Our target is a helix-turn-helix transcriptional regulator from Alphaproteobacteria.

Target sequence: MAAYKYVGCGLDNVIIKGVAFVVDDHGKKVVQIPNINGLHRAIASSILNRKSGMKGQELRFLRTEMGMTQAEMATLVHRTPLAISRWERGEQPIAGNAEALIRLHAAEQLGIRIEASVQELSAACVPSANKVEIEIDGSNPRNYRPLAMAA

Starting binder sequence: MSLFERVLRVARKKARRWQVDMSDEEVEELVRRDLYPRMKRLLADDPNDDDLIRNHPLFPKALAAANGGSGTFYEDDPDDQ

The two are predicted to dock like this:
Amino acid sequence: MAAYKYVGCGLDNVIIKGVAFVVDDHGKKVVQIPNINGLHRAIASSILNRKSGMKGQELRFLRTEMGMTQAEMATLVHRTPLAISRWERGEQPIAGNAEALIRLHAAEQLGIRIEASVQELSAACVPSANKVEIEIDGSNPRNYRPLAMAA
Amino acid sequence: MSLFERVLRVARKKARRWQVDMSDEEVEELVRRDLYPRMKRLLADDPNDDDLIRNHPLFPKALAAANGGSGTFYEDDPDDQ
Repeated sequence: MAAYKYVGCGLDNVIIKGVAFVVDDHGKKVVQIPNINGLHRAIASSILNRKSGMKGQELRFLRTEMGMTQAEMATLVHRTPLAISRWERGEQPIAGNAEALIRLHAAEQLGIRIEASVQELSAACVPSANKVEIEIDGSNPRNYRPLAMAA
Repeated sequence: MSLFERVLRVARKKARRWQVDMSDEEVEELVRRDLYPRMKRLLADDPNDDDLIRNHPLFPKALAAANGGSGTFYEDDPDDQ
């Protein structure tokens, strides 16, 4: 089962498993990924259902998927656009109550189900230094899905 | 270099590298009509961050839409880092 590190979305922690490489006219390996919108939705689902806090790059990814400006997101969470920018750059940890609200809003806007109770969601929104990989099952492009969530 | 020109430069480079069947003129129209207005709005507070522009998730989505929803990506292309 081949794995591909998908960096095109601006994240450095996304691995797509079950993809096939082909060789182009110049002898280089390429991967063809159908349904890019579905892939991004699966990435978002992994972030929204993770049991640890999101990283700044993941916040930026979600905001972009929702089509929100930093000012609009700041209004949602009662902060300034500068605070959003600092969170996205990793210069300050994302406030846990803001993250919980952002996850709920993203789930609604993107049509993604959050599996957690409110208490579980609150507990998940704690800043963590640990890197968590986002693994996506790429074997069925009509239904990209997160593979597993590390705690 | 203006934000428009920076977005256009990245879009043309990615279209060629991802083997999107678009002329340079078609890519420019896509940028003018779609990518630039969206990125200008979404980057309003970070307009000079070239890494944000180069790695922006709108590029694969917009270029895949021009290619039937699919993207082509190189396994070992250093420009995608």

Every structure and binding outcome here is a computational prediction, and none has been measured in the lab.

## Design 1: D46L+D49Y+L52V+L58F

We begin with D46L+D49Y+L52V+L58F, which is predicted to bind about as well as the starting binder, our first baseline. In a binder loop, D46 hydrogen-bonds to target Q70 and S85 and forms a salt bridge with R89, but also sits near the like-charged E88. Leucine gives up both the attractions and the repulsion. Binder V52 still rests on target R60, F58 gains a firmer contact with target T64, and position 49 stays clear of the target. Gains and losses may cancel, and we keep the baseline.

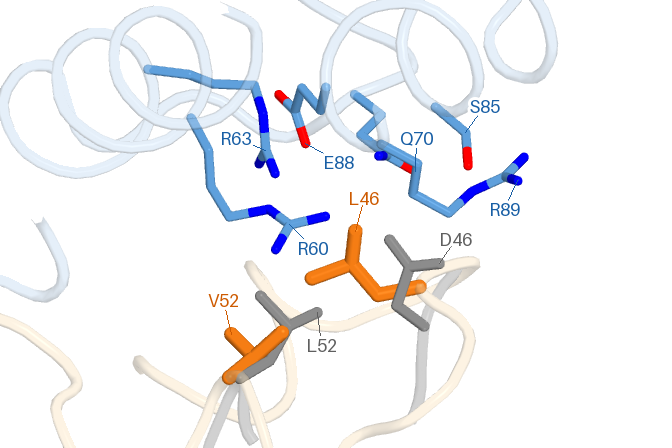
D46L and L52V near target R60, Q70, S85 and R89, with old side chains in gray, new ones in orange and target residues in blue. Throughout, dashed lines are the polar contacts of just the one model drawn; some don't hold up in repeat predictions, and the text doesn't count them.

## Design 2: P57I

P57I is predicted to bind worse. Near the start of the binder's fourth helix, P57 nestles against target C9, F61 and T64. Isoleucine keeps those neighbors and adds E65, but binder L42 loses its backbone hydrogen bond to target R63 and its contacts with G67 and M68. Proline suits the first turn of a helix, so perhaps its compact, rigid ring helps seat the binder. We leave it in place.

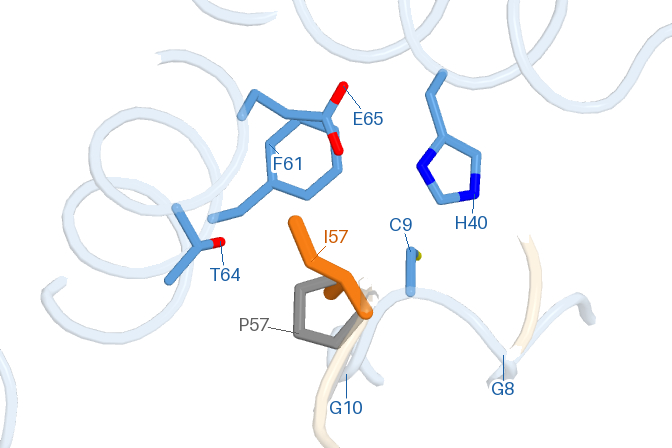
P57I beside target C9, F61, T64 and E65.

## Design 3: R41T

The swap R41T is predicted to be harmful. From the binder's second helix, R41 hydrogen-bonds to the backbone of target G67, lies against T69 and pairs with the acidic E72. Threonine is short and uncharged, and only grazes T69. This site probably needs arginine's reach and hydrogen-bond donors, so R41 stays.

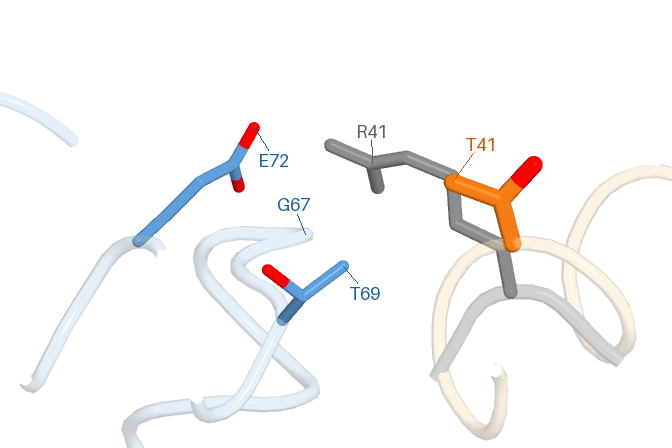
R41T with target G67, T69 and E72.

## Design 4: Y74P

With Y74P, the binder is predicted to bind better. Position 74 lies in the binder strand that pairs with a target strand. Tyrosine hydrogen-bonds to target D24 and leans on K28 and V30, whereas proline trades all that for a backbone hydrogen bond to target Y4. The contacts alone don't explain the gain, though proline may steady the backbone in a useful shape. This becomes our baseline.

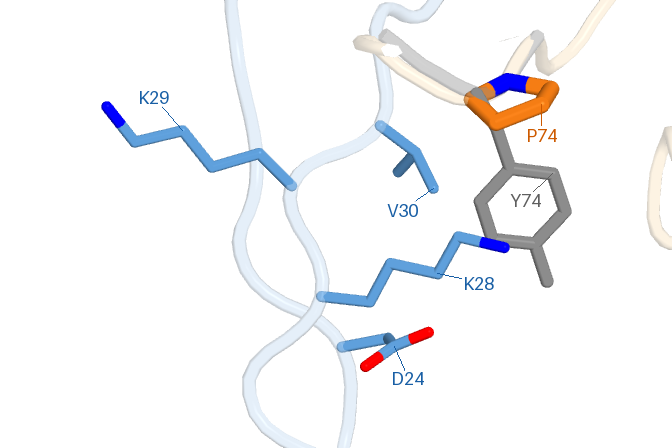
Y74P near target D24, K28, K29 and V30.

## Design 5: K61I

K61I is predicted to be harmless. On the binder's fourth helix, lysine touches target H40 and makes a salt bridge with E65. Isoleucine loses the charge pair but lies against both N37 and H40, while binder L58 picks up target T64. The salt bridge seems dispensable, but we gain nothing by the trade and keep lysine.

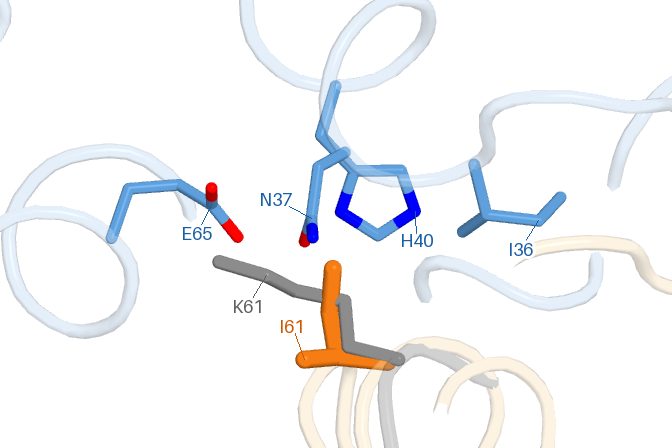
K61I among target N37, H40 and E65.

## Design 6: F73L

Next comes F73L, and it is predicted to bind far worse. From the binder strand, F73 spreads its ring over target Y4, Y6, I33 and I36. Leucine retains the two tyrosines and the backbone pairing with target V31, but misses both isoleucines. Binder W18 also loses target G8. On this baseline, leaving part of that hydrophobic patch uncovered may be what hurts. Phenylalanine stays.

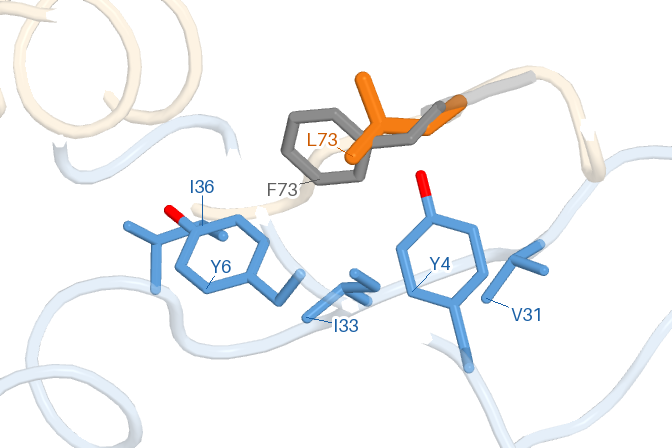
F73L against target Y4, Y6, I33 and I36.

## Design 7: G71L

G71L is predicted to be helpful. Glycine, earlier in the same strand, offers only backbone pairing with target I33. Leucine preserves that pairing and lays a side chain on target I36, plausibly burying more hydrophobic surface. Next door, binder S70 now meets target P34. Binder P74 loses its hydrogen bond to target Y4, so that bond appears optional. We carry L71 forward alongside P74.

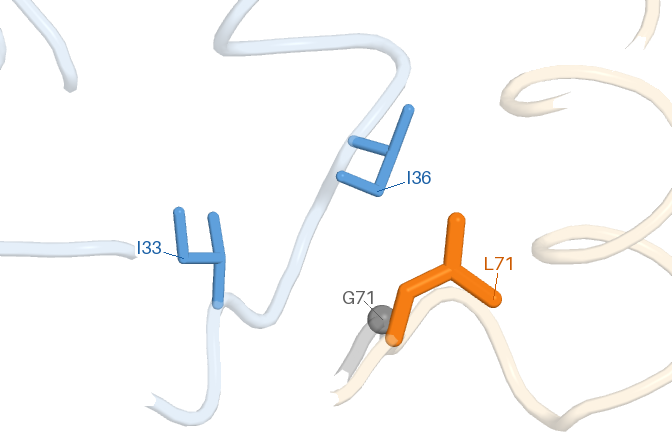
G71L next to target I33 and I36.

## Design 8: L30A+D45E+P74Y+D80E

Together, L30A+D45E+P74Y+D80E leave predicted binding about where it was. Binder position 30 has no steady partner either way. In the loop at 45, glutamate keeps aspartate's contact with target Q70 and adds a backbone hydrogen bond to it, plus a contact with P81. The restored Y74 returns to target K28 and V30, while E80 eases away from target V7. Proline's earlier advantage may be offset here or may depend on context. The baseline stands.

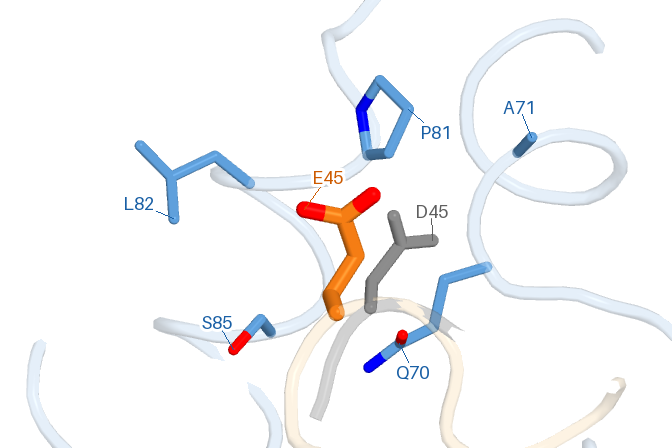
D45E near target Q70, P81 and S85.

## Design 9: V10I+N48D+H56M+P60A

The combination V10I+N48D+H56M+P60A is predicted to bind better. Binder positions 10 and 48 make no steady target contact before or after. In the loop ahead of the fourth helix, H56 touches target T64, while the flexible methionine reaches R60 as well. A60 sits on target G8 as proline did, and alanine is generally more comfortable within a helix. Binder D45 also gains backbone hydrogen bonds to target Q70 and S85. We can't credit any one swap, and all four enter the baseline.

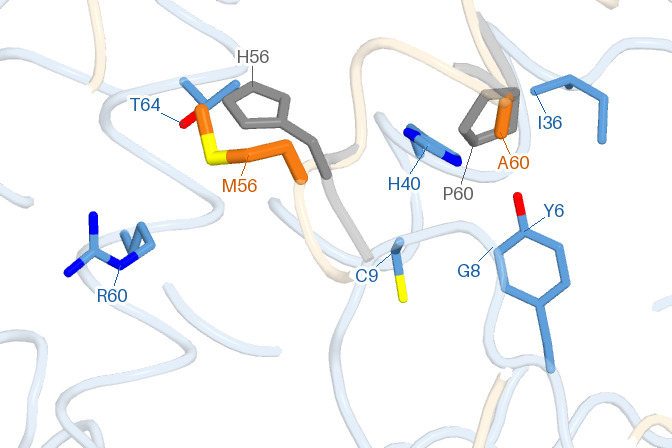
P60A and H56M with target G8, R60 and T64.

## Design 10: R41E+P57E+F73D+E75L

For R41E+P57E+F73D+E75L, the prediction is much worse binding. Binder E41 loses arginine's hydrogen bond to target G67 and hardly reaches T69. D73 still pairs with target V31 and hydrogen-bonds to Y4, but abandons Y6, I33 and I36, putting a charge beside a hydrophobic patch.

There are gains, too. Binder E57 forms a salt bridge with target R60 and hydrogen bonds with G8 and T64, and L75 adds target Y4 and V31 to its neighbors. These apparently fail to compensate, though we can't divide the blame among the swaps. We keep none of them.

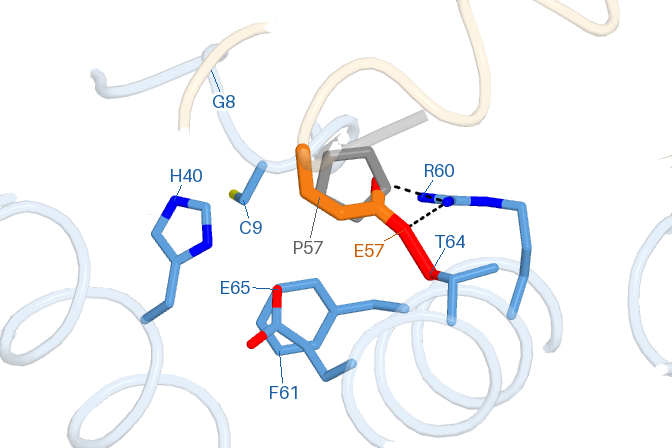
P57E among target G8, C9, R60, F61 and T64.

## Design 11: K40A

K40A makes no real difference to predicted binding. Neither lysine nor alanine at this spot on the binder's second helix holds a target contact. Nearby contacts shuffle, with binder L42 losing its hydrogen bond to target R63 and binder D49 pairing with target R60, to little net effect. The baseline is unchanged.

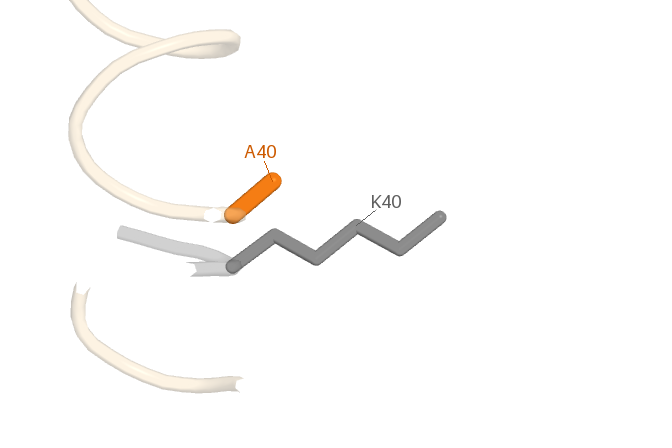
K40A, with no target residue close enough to draw.

## Design 12: P47T+P57L+A60D+G69L

P47T+P57L+A60D+G69L is predicted to be very harmful. In the baseline, binder P47 rests on target R89, P57 on C9, F61 and T64, and A60 on G8, while binder G69 pairs its backbone with target N35 and I36. The new design cannot be placed on the target with confidence, so we have no new contacts to read. Replacing two prolines and a glycine could disturb the backbone, and aspartate may fit poorly against G8, but these are guesses. We set it aside.

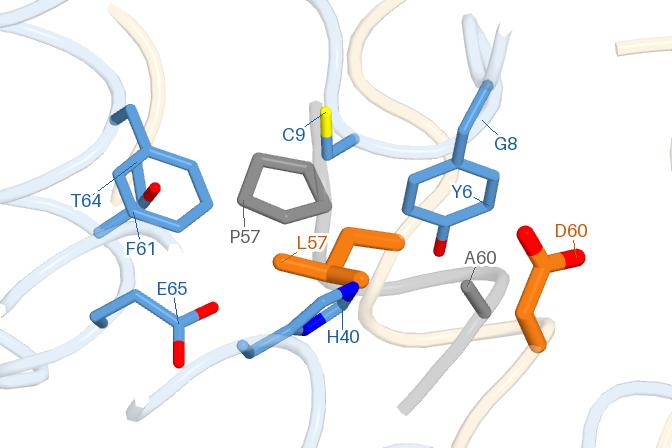
P57L and A60D near target G8, C9, F61 and T64.

## Design 13: D80R

With D80R, predicted binding holds steady. In the binder's tail, aspartate just brushes target V7. The longer arginine lies along target Y4 and V7 and hydrogen-bonds to the backbone of K5, while binder W18 loses target G8. Contacts made by a mobile tail may be worth little, and we stay with aspartate.

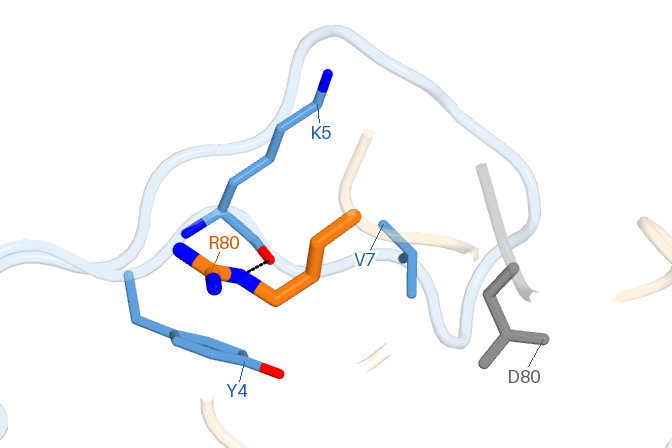
D80R beside target Y4, K5 and V7, with the old binder laid onto the new pose.

## Design 14: L71E

L71E is predicted to bind far worse. Notice that glutamate, like leucine, pairs its backbone with target I33 and touches I36. The difference is probably chemical, since a carboxylate is costly to pull out of water and press against isoleucine. Farther off, binder Q19 loses its hydrogen bond to target D24, and binder D45 loses its bond to target Q70. Leucine stays.

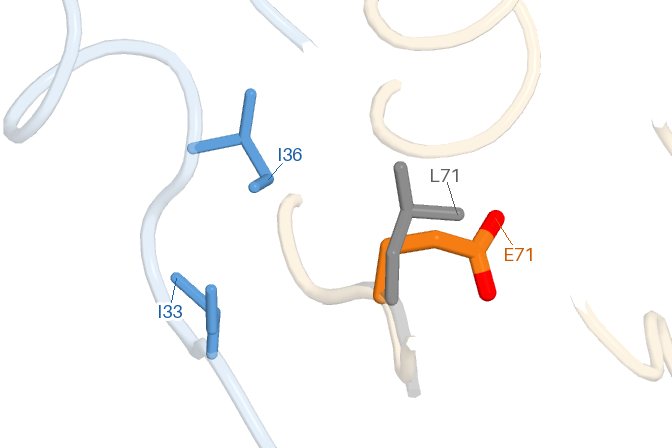
L71E alongside target I33 and I36.

## Design 15: F73A

The swap F73A is predicted to be harmless. Alanine keeps the backbone pairing with target V31 and the contact with Y4, but gives up Y6, I33 and I36. So why was leucine predicted to do such damage here? The baseline has changed since then, and binder L71 now covers target I36, which may make the ring less necessary. Leucine's branched shape might also have fitted awkwardly. The contacts don't settle it, and we retain F73.

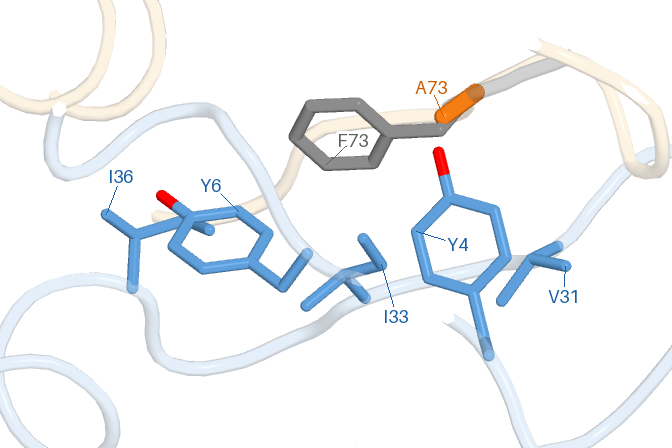
F73A facing target Y4, Y6, V31, I33 and I36.

## Design 16: S70D

S70D is predicted to bind about the same. At the start of the binder strand, both side chains touch target P34, and aspartate adds a hydrogen bond to the backbone of target N35. That bond may merely replace one with water. We keep serine.

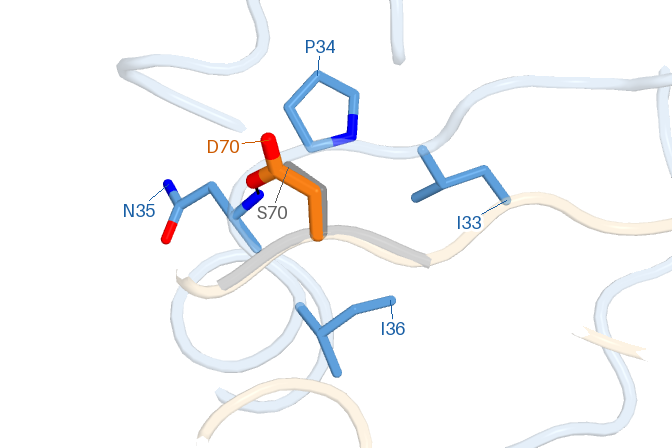
S70D by target P34 and N35.

## Design 17: K61R

Predicted binding is essentially unchanged by K61R. Arginine preserves lysine's contacts with target N37 and H40 and its salt bridge with E65, and adds a hydrogen bond to N37. With isoleucine also tolerated, this binder position looks permissive. Lysine remains.

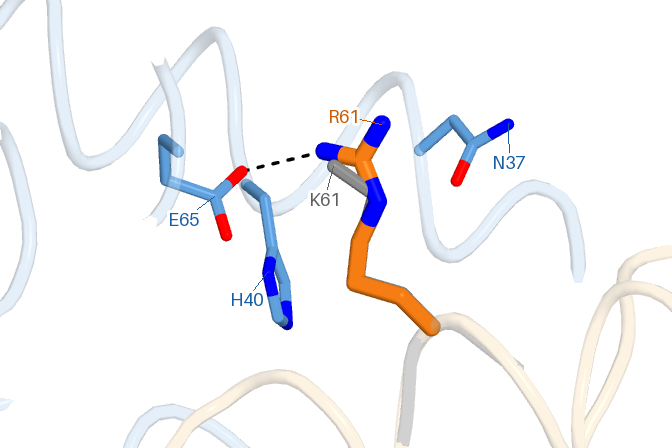
K61R with target N37, H40 and E65.

## Design 18: M56T

M56T is predicted to be neither helpful nor harmful. Binder M56 lies across target R60 and T64, while the shorter threonine only skims G8, C9, G10 and T64. Binder L42 picks up target T64, which may compensate. Methionine's reach therefore seems unnecessary for preserving the predicted gain of design 9. We keep the baseline.

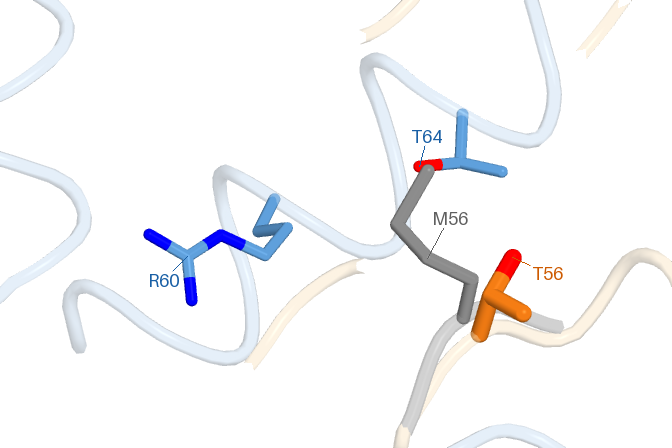
M56T near target R60 and T64.

## What this target wants

The best binder is design 9, which carries V10I+N48D+H56M+P60A+G71L+Y74P. It is predicted to bind far better than the starting binder, and its interface is modelled with confidence.

Final binder sequence: MSLFERVLRIARKKARRWQVDMSDEEVEELVRRDLYPRMKRLLADDPDDDDLIRNMPLFAKALAAANGGSLTFPEDDPDDQ

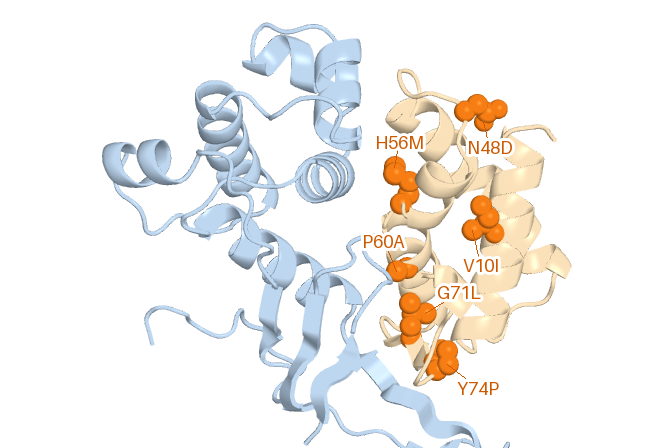
The whole final complex, with the target in pale blue, the binder in pale orange and the side chains changed from the start as orange spheres.

The predictions favor a binder whose backbone, from G69 to E75, pairs along target residues K29 to I36, with hydrophobic side chains covering target I33 and I36. Leucine at binder 71 is preferred to glycine, and strongly to glutamate. Phenylalanine at 73 is a safe choice, although alanine is tolerated on the later baseline. Proline at 74 is favored over tyrosine when swapped alone.

Beyond the strand, the predictions favor a long hydrogen-bond donor, arginine, at binder 41 to reach target G67 and T69, and a compact proline at binder 57 against target C9, F61 and T64. Binder positions 40, 56, 61, 70 and 80 have more freedom, and extra hydrogen bonds from the last three bring no predicted benefit.

The changes they disfavor are an acid beside the target's hydrophobic patch, leucine at binder 73 on the early baseline, a short side chain at 41, and replacing P57, especially along with other residues that shape the backbone. Against this target, the chemistry and fit of a contact appear to matter more than the number of contacts.